Q: What is the target, and where does the binder sit on it?

Target sequence: MTKRLELIFENEMGGNVTLTLDNPVYPANPVVISSAMDSIVAQNVFTSTGGEIKAKKAARIVDRTVEVIDI

Starting antibody Fv: VH: QVQLVQSGAEVKKPGSSVKVSCKASGYTFTNYQMNWVRQAPGQGLEYLGIIDPKYGITNYNEKFKGRVTITADKSTSTAYMELSSLRSEDTAVYYCARGPFPTKPSLDDGFVWGQGTMVTVSS VL: DVVMTQSPLSLPVTLGQPASISCRSSQSENSFLLRLLLYWFQQRPGQSPRRLIYQASKRYSGVPDRFSGSGSGTDFTLKISRVEAEDVGVYYCMQLLFSPLTFGQGTKLEIK

Backbone model:
Amino acid sequence: MTKRLELIFENEMGGNVTLTLDNPVYPANPVVISSAMDSIVAQNVFTSTGGEIKAKKAARIVDRTVEVIDI
Amino acid sequence: QVQLVQSGAEVKKPGSSVKVSCKASGYTFTNYQMNWVRQAPGQGLEYLGIIDPKYGITNYNEKFKGRVTITADKSTSTAYMELSSLRSEDTAVYYCARGPFPTKPSLDDGFVWGQGTMVTVSS
Amino acid sequence: DVVMTQSPLSLPVTLGQPASISCRSSQSENSFLLRLLLYWFQQRPGQSPRRLIYQASKRYSGVPDRFSGSGSGTDFTLKISRVEAEDVGVYYCMQLLFSPLTFGQGTKLEIK
Repeated sequence: MTKRLELIFENEMGGNVTLTLDNPVYPANPVVISSAMDSIVAQNVFTSTGGEIKAKKAARIVDRTVEVIDI
Repeated sequence: QVQLVQSGAEVKKPGSSVKVSCKASGYTFTNYQMNWVRQAPGQGLEYLGIIDPKYGITNYNEKFKGRVTITADKSTSTAYMELSSLRSEDTAVYYCARGPFPTKPSLDDGFVWGQGTMVTVSS
Repeated sequence: DVVMTQSPLSLPVTLGQPASISCRSSQSENSFLLRLLLYWFQQRPGQSPRRLIYQASKRYSGVPDRFSGSGSGTDFTLKISRVEAEDVGVYYCMQLLFSPLTFGQGTKLEIK
């Protein structure tokens, strides 16, 4: 199973910007993740269709499983 | 003073199991993740796995193919690492290491390492 | 697994001279985040590893300012501006971005 880390930011227009990372460290450390997201916001080097990244919004681990059904 | 005290050295036969303990003091045990790392003689550091003791969530290095089990006892502030189906290649010093960063905002309380536990696997 | 490659593996240095240790990640995808989760450890002879640097460049409390870290993307460097006798040991980089956590092979620093 492959976990995906989603770092969710808000741009200047209020839209979401999501950075994704496959196979992240797990379990997540909220302090480490929050600090990394603060650094990304402070660097302000990413742009989106809704403007610059303004603030961190959320982080989540997405874990997806597939069960193949014999048909 | 943050301290991790590990159980004593062990000599084991191939095919058996070993369980190493790591007693934490000087901090709130459930606020930090606990890592396990080993070092074969004359070799570098190798990651085994991690536990978040607050929730009991674990993750393991796939190299060990389900041979490693990491647990924590919140009431004694003690983490455990059990390695089963031992091979001679498992001869190493095993370390517990408190993870980086507490759940409180203090980056200065990153990694702290135990003294190490020598596990020798020989017939 | 992400391989962290250190260079050199053996580093004889004259006392008082600078030392430089390289660490390179095998993973280039999303490597712009790696700097935020790149660590350095020191292991003196006969001791457990001890923390030196986090976020590629930030010193932990109690680490002398002769130690500095730098780098971005996949390439990182630990420098000691003036090597002292107490700096003898093995230095490891570690990445904390991808599972599993991986260390470099270690760089053994010796006084020649």

A: The target is a DUF2922 domain-containing protein from Bacillaceae. The site centers on a strand from Leu19 to Asp22, a loop from Asn23 to Asn29, and the helical stretch that follows. Numbering is sequential along each chain, including VH and VL. All structures and outcomes here are computed predictions, and none is a laboratory measurement.

Q: VL Phe32, in CDR-L1, rests against target Leu19 and Phe46. What does F32L do?

A: Predicted binding is about the same, so the start remains the running best. The leucine only grazes target Ile40, Gln43 and Val45. Other contacts shift, and a new hydrogen bond from VL Asn30 to the backbone of target Thr20 may help offset the lost packing.

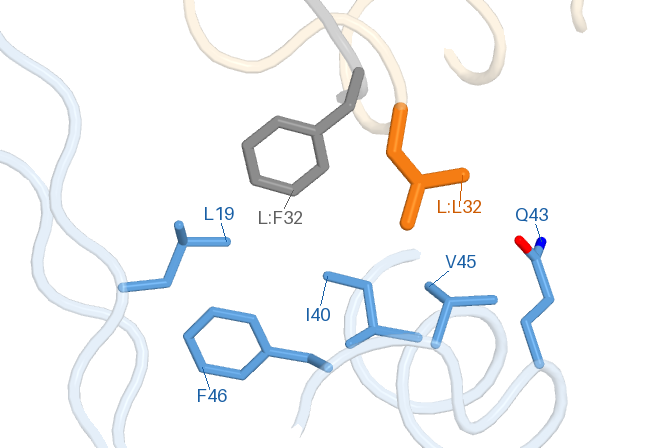
VL F32L, with the old side chain gray, the new one orange, and target Leu19, Ile40, Gln43, Val45 and Phe46 blue. Here and below, any dashes link polar atoms that lie close in one sampled model; a bond that most other predictions lack is treated as absent in the text.

Q: The backbone of VH Pro100, in CDR-H3, hydrogen-bonds to target Asn29. How does P100L fare?

A: It is predicted to impair binding. The variant has no reliable pose, so its contacts are unknown. Proline restricts the backbone and may hold this loop in shape.

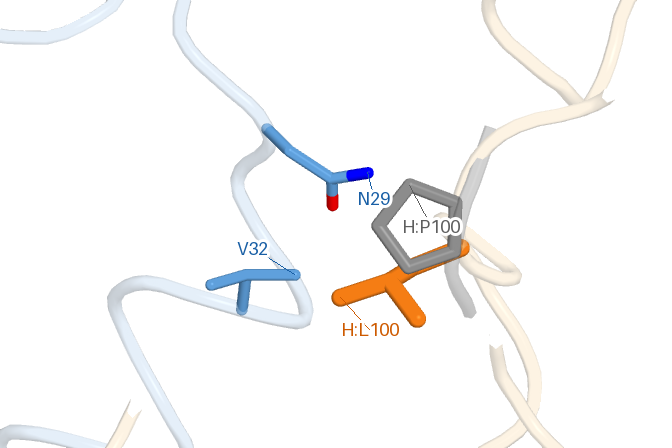
VH P100L beside target Asn29 and Val32.

Q: VL Ser99, in CDR-L3, lies against target Asn23 and hydrogen-bonds with it, including backbone to backbone. What about S99T?

A: That is a predicted loss, with no dependable placement of the binder. Threonine keeps the hydroxyl, but its extra methyl may crowd the closely paired backbones.

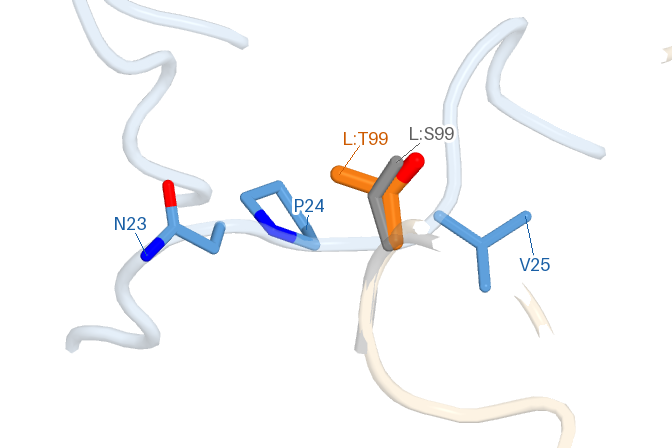
VL S99T with target Asn23, Pro24 and Val25.

Q: Nearby, VL Leu96 touches target Val25. What happens with L96K?

A: The mutation is expected to reduce affinity. The pose is too uncertain to read, but a charged lysine is plausibly a poor partner for a nonpolar valine.

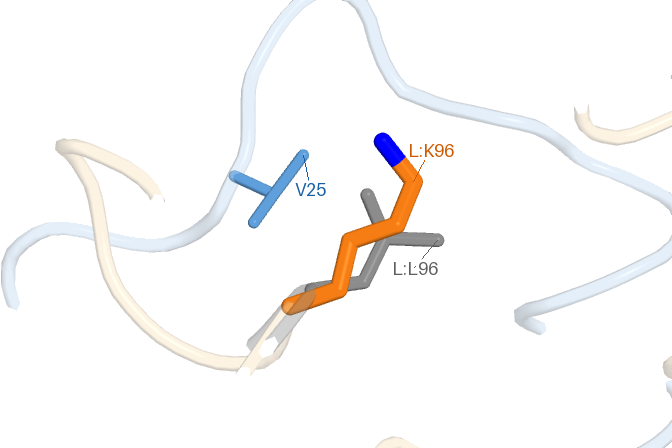
VL L96K next to target Val25.

Q: VH Phe101, in CDR-H3, leans on target Val31. And F101Y?

A: It is about level by the score and is not kept. The tyrosine meets target Val32, and its backbone hydrogen-bonds to target Asn29. Packing is lost at VH Gln33 and VL Leu36, so the changes may cancel.

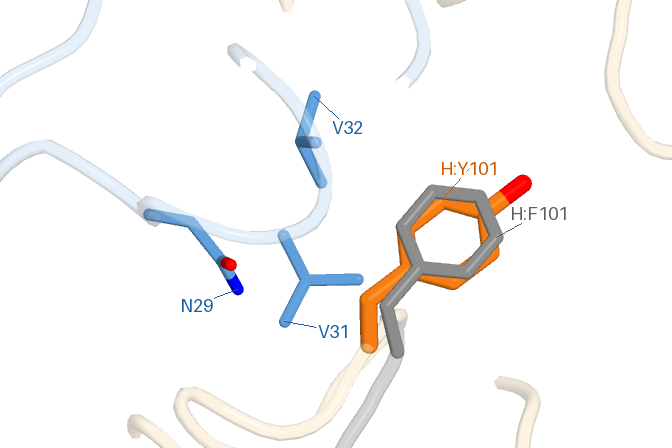
VH F101Y with target Asn29, Val31 and Val32.

Q: VL Phe98, in CDR-L3, sits against target Leu21. What comes of F98T?

A: Predicted affinity hardly moves, and phenylalanine stays. The threonine contacts target Asn23 instead, while VL Asn30 gains a hydrogen bond to the backbone of target Thr20. The ring appears dispensable.

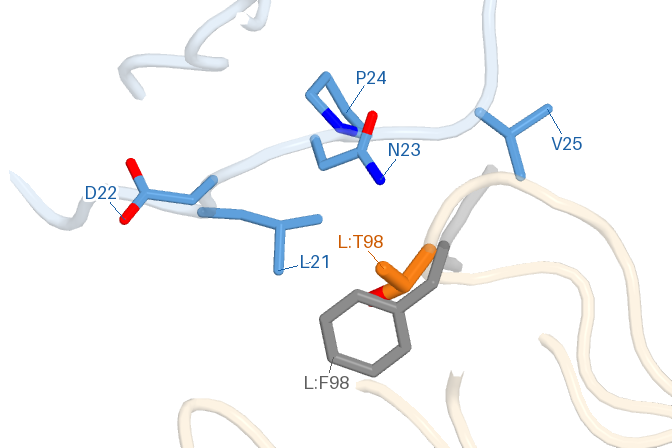
VL F98T along target Leu21 through Val25.

Q: VH Asn59, in CDR-H2, touches target Tyr26 and hydrogen-bonds to its backbone. How does N59L compare?

A: It is inferior by the score, and no trustworthy pose emerges. Leucine is similar in size, but its side chain cannot hydrogen-bond, which may be the cost.

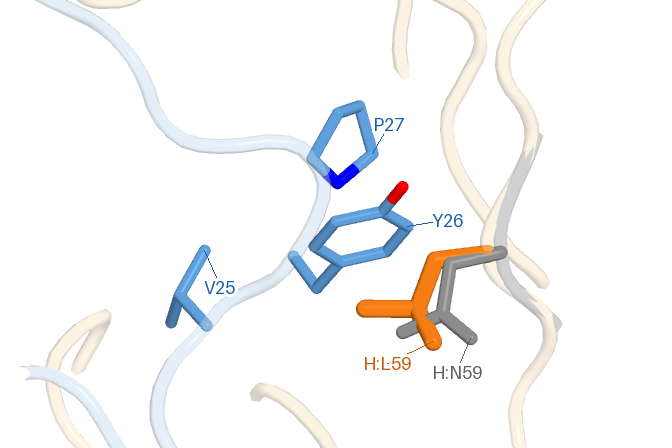
VH N59L laid onto the earlier design's pose, with target Val25, Tyr26 and Pro27.

Q: Back at VL Ser99, paired with target Asn23, what does S99K do?

A: The modelled interface deteriorates, leaving the binder's position unsettled. As with threonine, there may be too little room for a larger side chain.

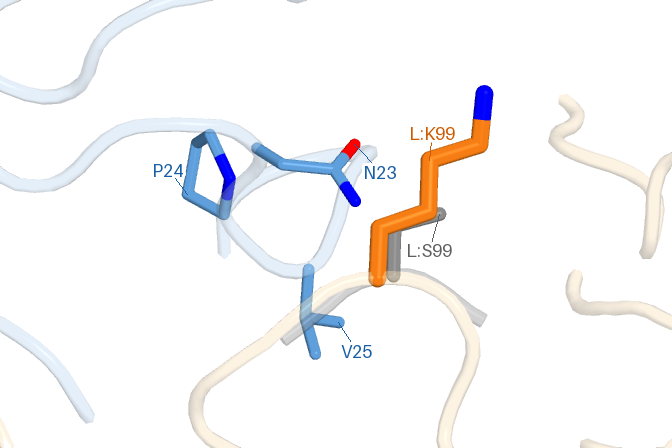
VL S99K near target Asn23, Pro24 and Val25.

Q: And VL S99R, at that same contact with target Asn23?

A: Another predicted loss, so the start is still the running best. No contacts can be assigned with confidence. Since neutral threonine also loses, size is a likelier common cause than charge.

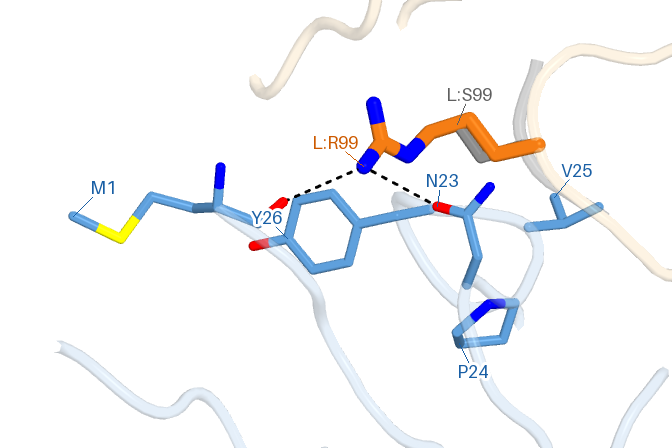
VL S99R with target Met1 and Asn23 through Tyr26.

Q: VL Leu37, in CDR-L1, contacts target Val32. What about L37F?

A: This is expected to enhance affinity, and the variant becomes the running best. The phenylalanine keeps target Val32 and also reaches Ala36, one helical turn along. The larger ring probably covers this nonpolar face more fully.

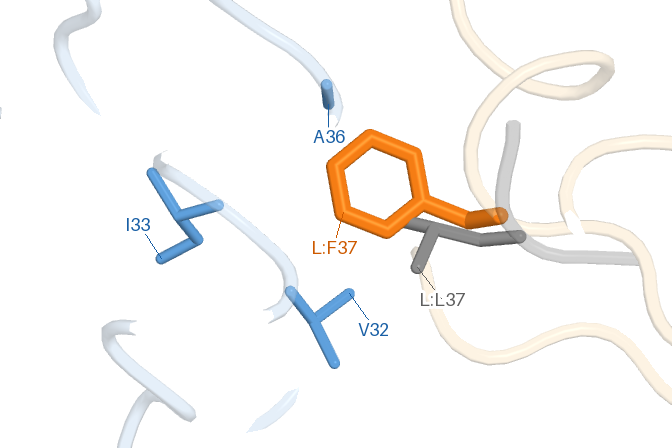
VL L37F beside target Val32, Ile33 and Ala36.

Q: On that background, VH Asn59 still touches target Tyr26 and bonds to its backbone. How does N59Y fare?

A: It is predicted to impair binding. The tyrosine still lies against target Tyr26, but the hydrogen bond is gone, and VH Pro102 loses contact with target Val31. Together with N59L, this suggests that packing cannot replace the asparagine's polar contact.

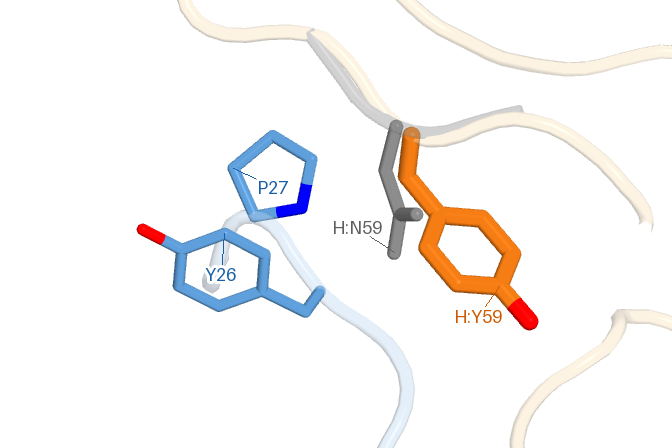
VH N59Y with target Tyr26 and Pro27.

Q: VH Pro102, in CDR-H3, rests on target Val31. What does P102T bring?

A: A predicted gain, carried forward with VL L37F. The threonine only brushes target Val31, and VH Gln33 loses its hydrogen bond to the backbone of target Pro27. The contacts do not explain the gain.

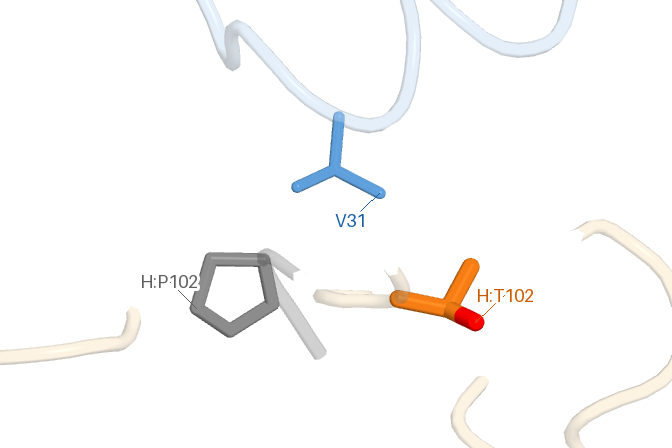
VH P102T near target Val31, with the old binder laid onto the new pose.

Q: VH Phe101 now makes only glancing contact with target Val31. What happens with F101S?

A: The modelled interface improves, and the mutation joins the running best. The serine's backbone hydrogen-bonds to target Asn29. Tyrosine makes that bond on the starting background without a gain, so serine's small size or the neighboring VH Thr102 may also matter.

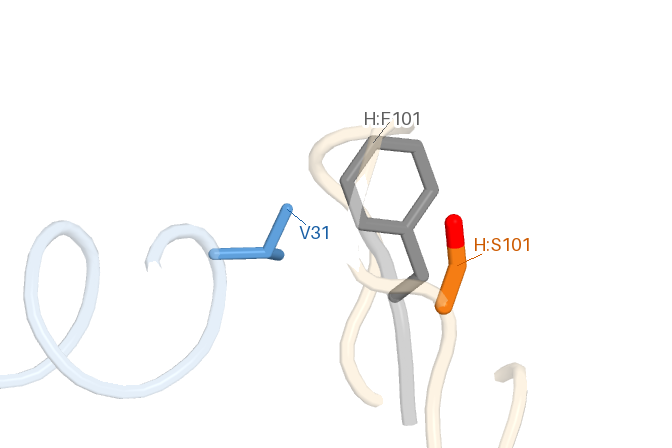
VH F101S next to target Val31.

Q: VL Leu33, in CDR-L1, skims target Leu7, Leu21 and Ile40. And L33K?

A: Predicted binding is essentially unchanged, so leucine stays. The lysine has no persistent target contact and may leave its charge in solvent.

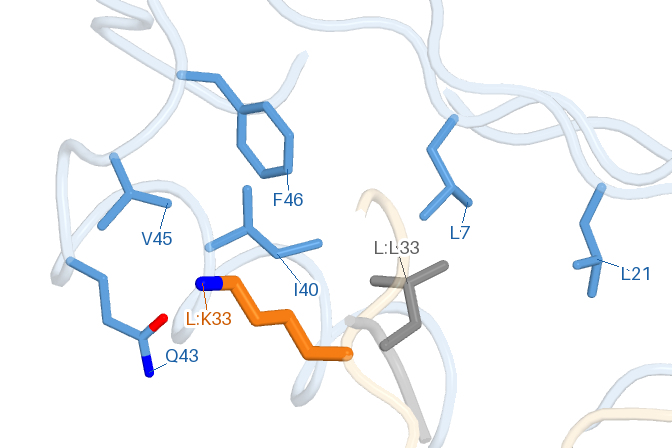
VL L33K with target Leu7, Leu21, Ile40, Gln43, Val45 and Phe46.

Q: VH Leu107, in CDR-H3, lies against target Val32 and Ser35. How does L107S compare?

A: It roughly ties by the score and is not adopted. The serine makes no lasting contact with the target, which suggests that the leucine's packing contributes little.

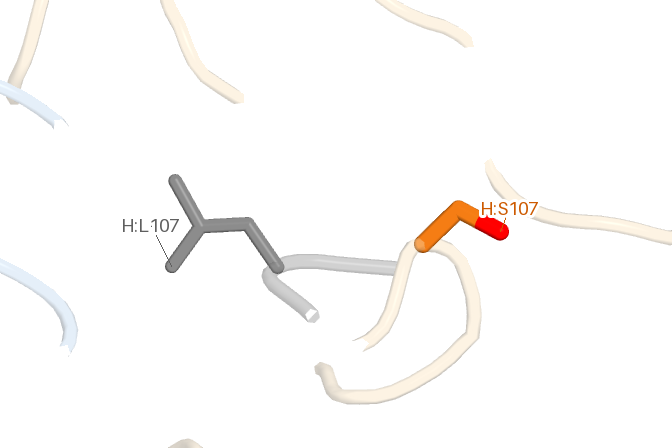
VH L107S, with the old binder laid onto the new pose and no target residue close enough to draw.

Q: VH Gln33, in CDR-H1, hydrogen-bonds to the backbone of target Ala28. What does Q33H do?

A: Expected affinity holds steady, and glutamine is retained. The histidine sits against target Pro27 and Asn29, and VH Ile50 gains contact with that proline. The added packing may balance the lost bond.

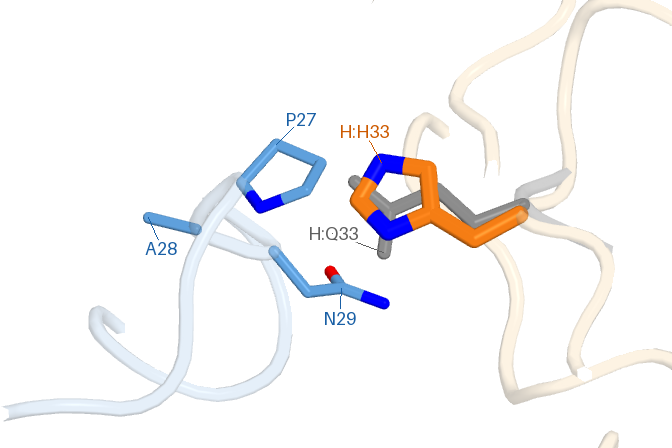
VH Q33H beside target Pro27, Ala28 and Asn29.

Q: VH Asp52, in CDR-H2, just reaches target Pro27. What about D52N?

A: The prediction shows no appreciable change, and the running best stands. The asparagine makes the same faint contact, so the charge seems unimportant here.

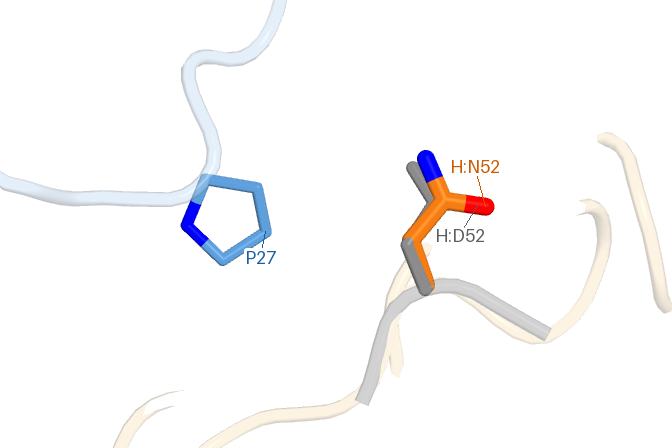
VH D52N near target Pro27.

Q: Which design is best overall?

A: The one combining VL L37F with VH F101S/P102T. It is far superior to the start by the score, and its interface is predicted with moderate confidence.

Its sequence: VH: QVQLVQSGAEVKKPGSSVKVSCKASGYTFTNYQMNWVRQAPGQGLEYLGIIDPKYGITNYNEKFKGRVTITADKSTSTAYMELSSLRSEDTAVYYCARGPSTTKPSLDDGFVWGQGTMVTVSS VL: DVVMTQSPLSLPVTLGQPASISCRSSQSENSFLLRLFLYWFQQRPGQSPRRLIYQASKRYSGVPDRFSGSGSGTDFTLKISRVEAEDVGVYYCMQLLFSPLTFGQGTKLEIK

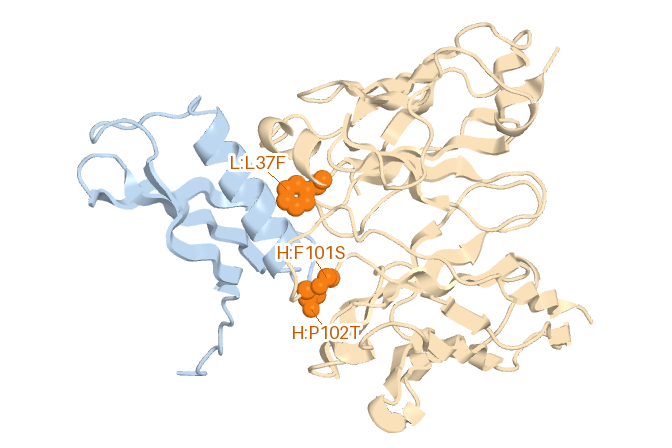
The whole final complex, with the target pale blue, the binder pale orange, and side chains that differ from the start as orange spheres.

Q: What does this target want from a binder?

A: Along the target's loop, the predictions favor a close fit with backbone hydrogen bonds: small VL Ser99 against target Asn23, nonpolar VL Leu96 on target Val25, and the amide of VH Asn59 at the backbone of target Tyr26. On the helix, they favor aromatic VL Phe37 over target Val32, Ile33 and Ala36. In CDR-H3, they favor VH Pro100 followed by small, polar Ser101 and Thr102, all meeting target Asn29 in the final model.

VL positions 32, 33 and 98 and VH positions 33, 52 and 107 tolerate the one substitution tried at each. The predictions argue against enlarging VL Ser99, putting lysine at VL 96, replacing VH Pro100 with leucine, or trading the hydrogen bond of VH Asn59 for packing alone.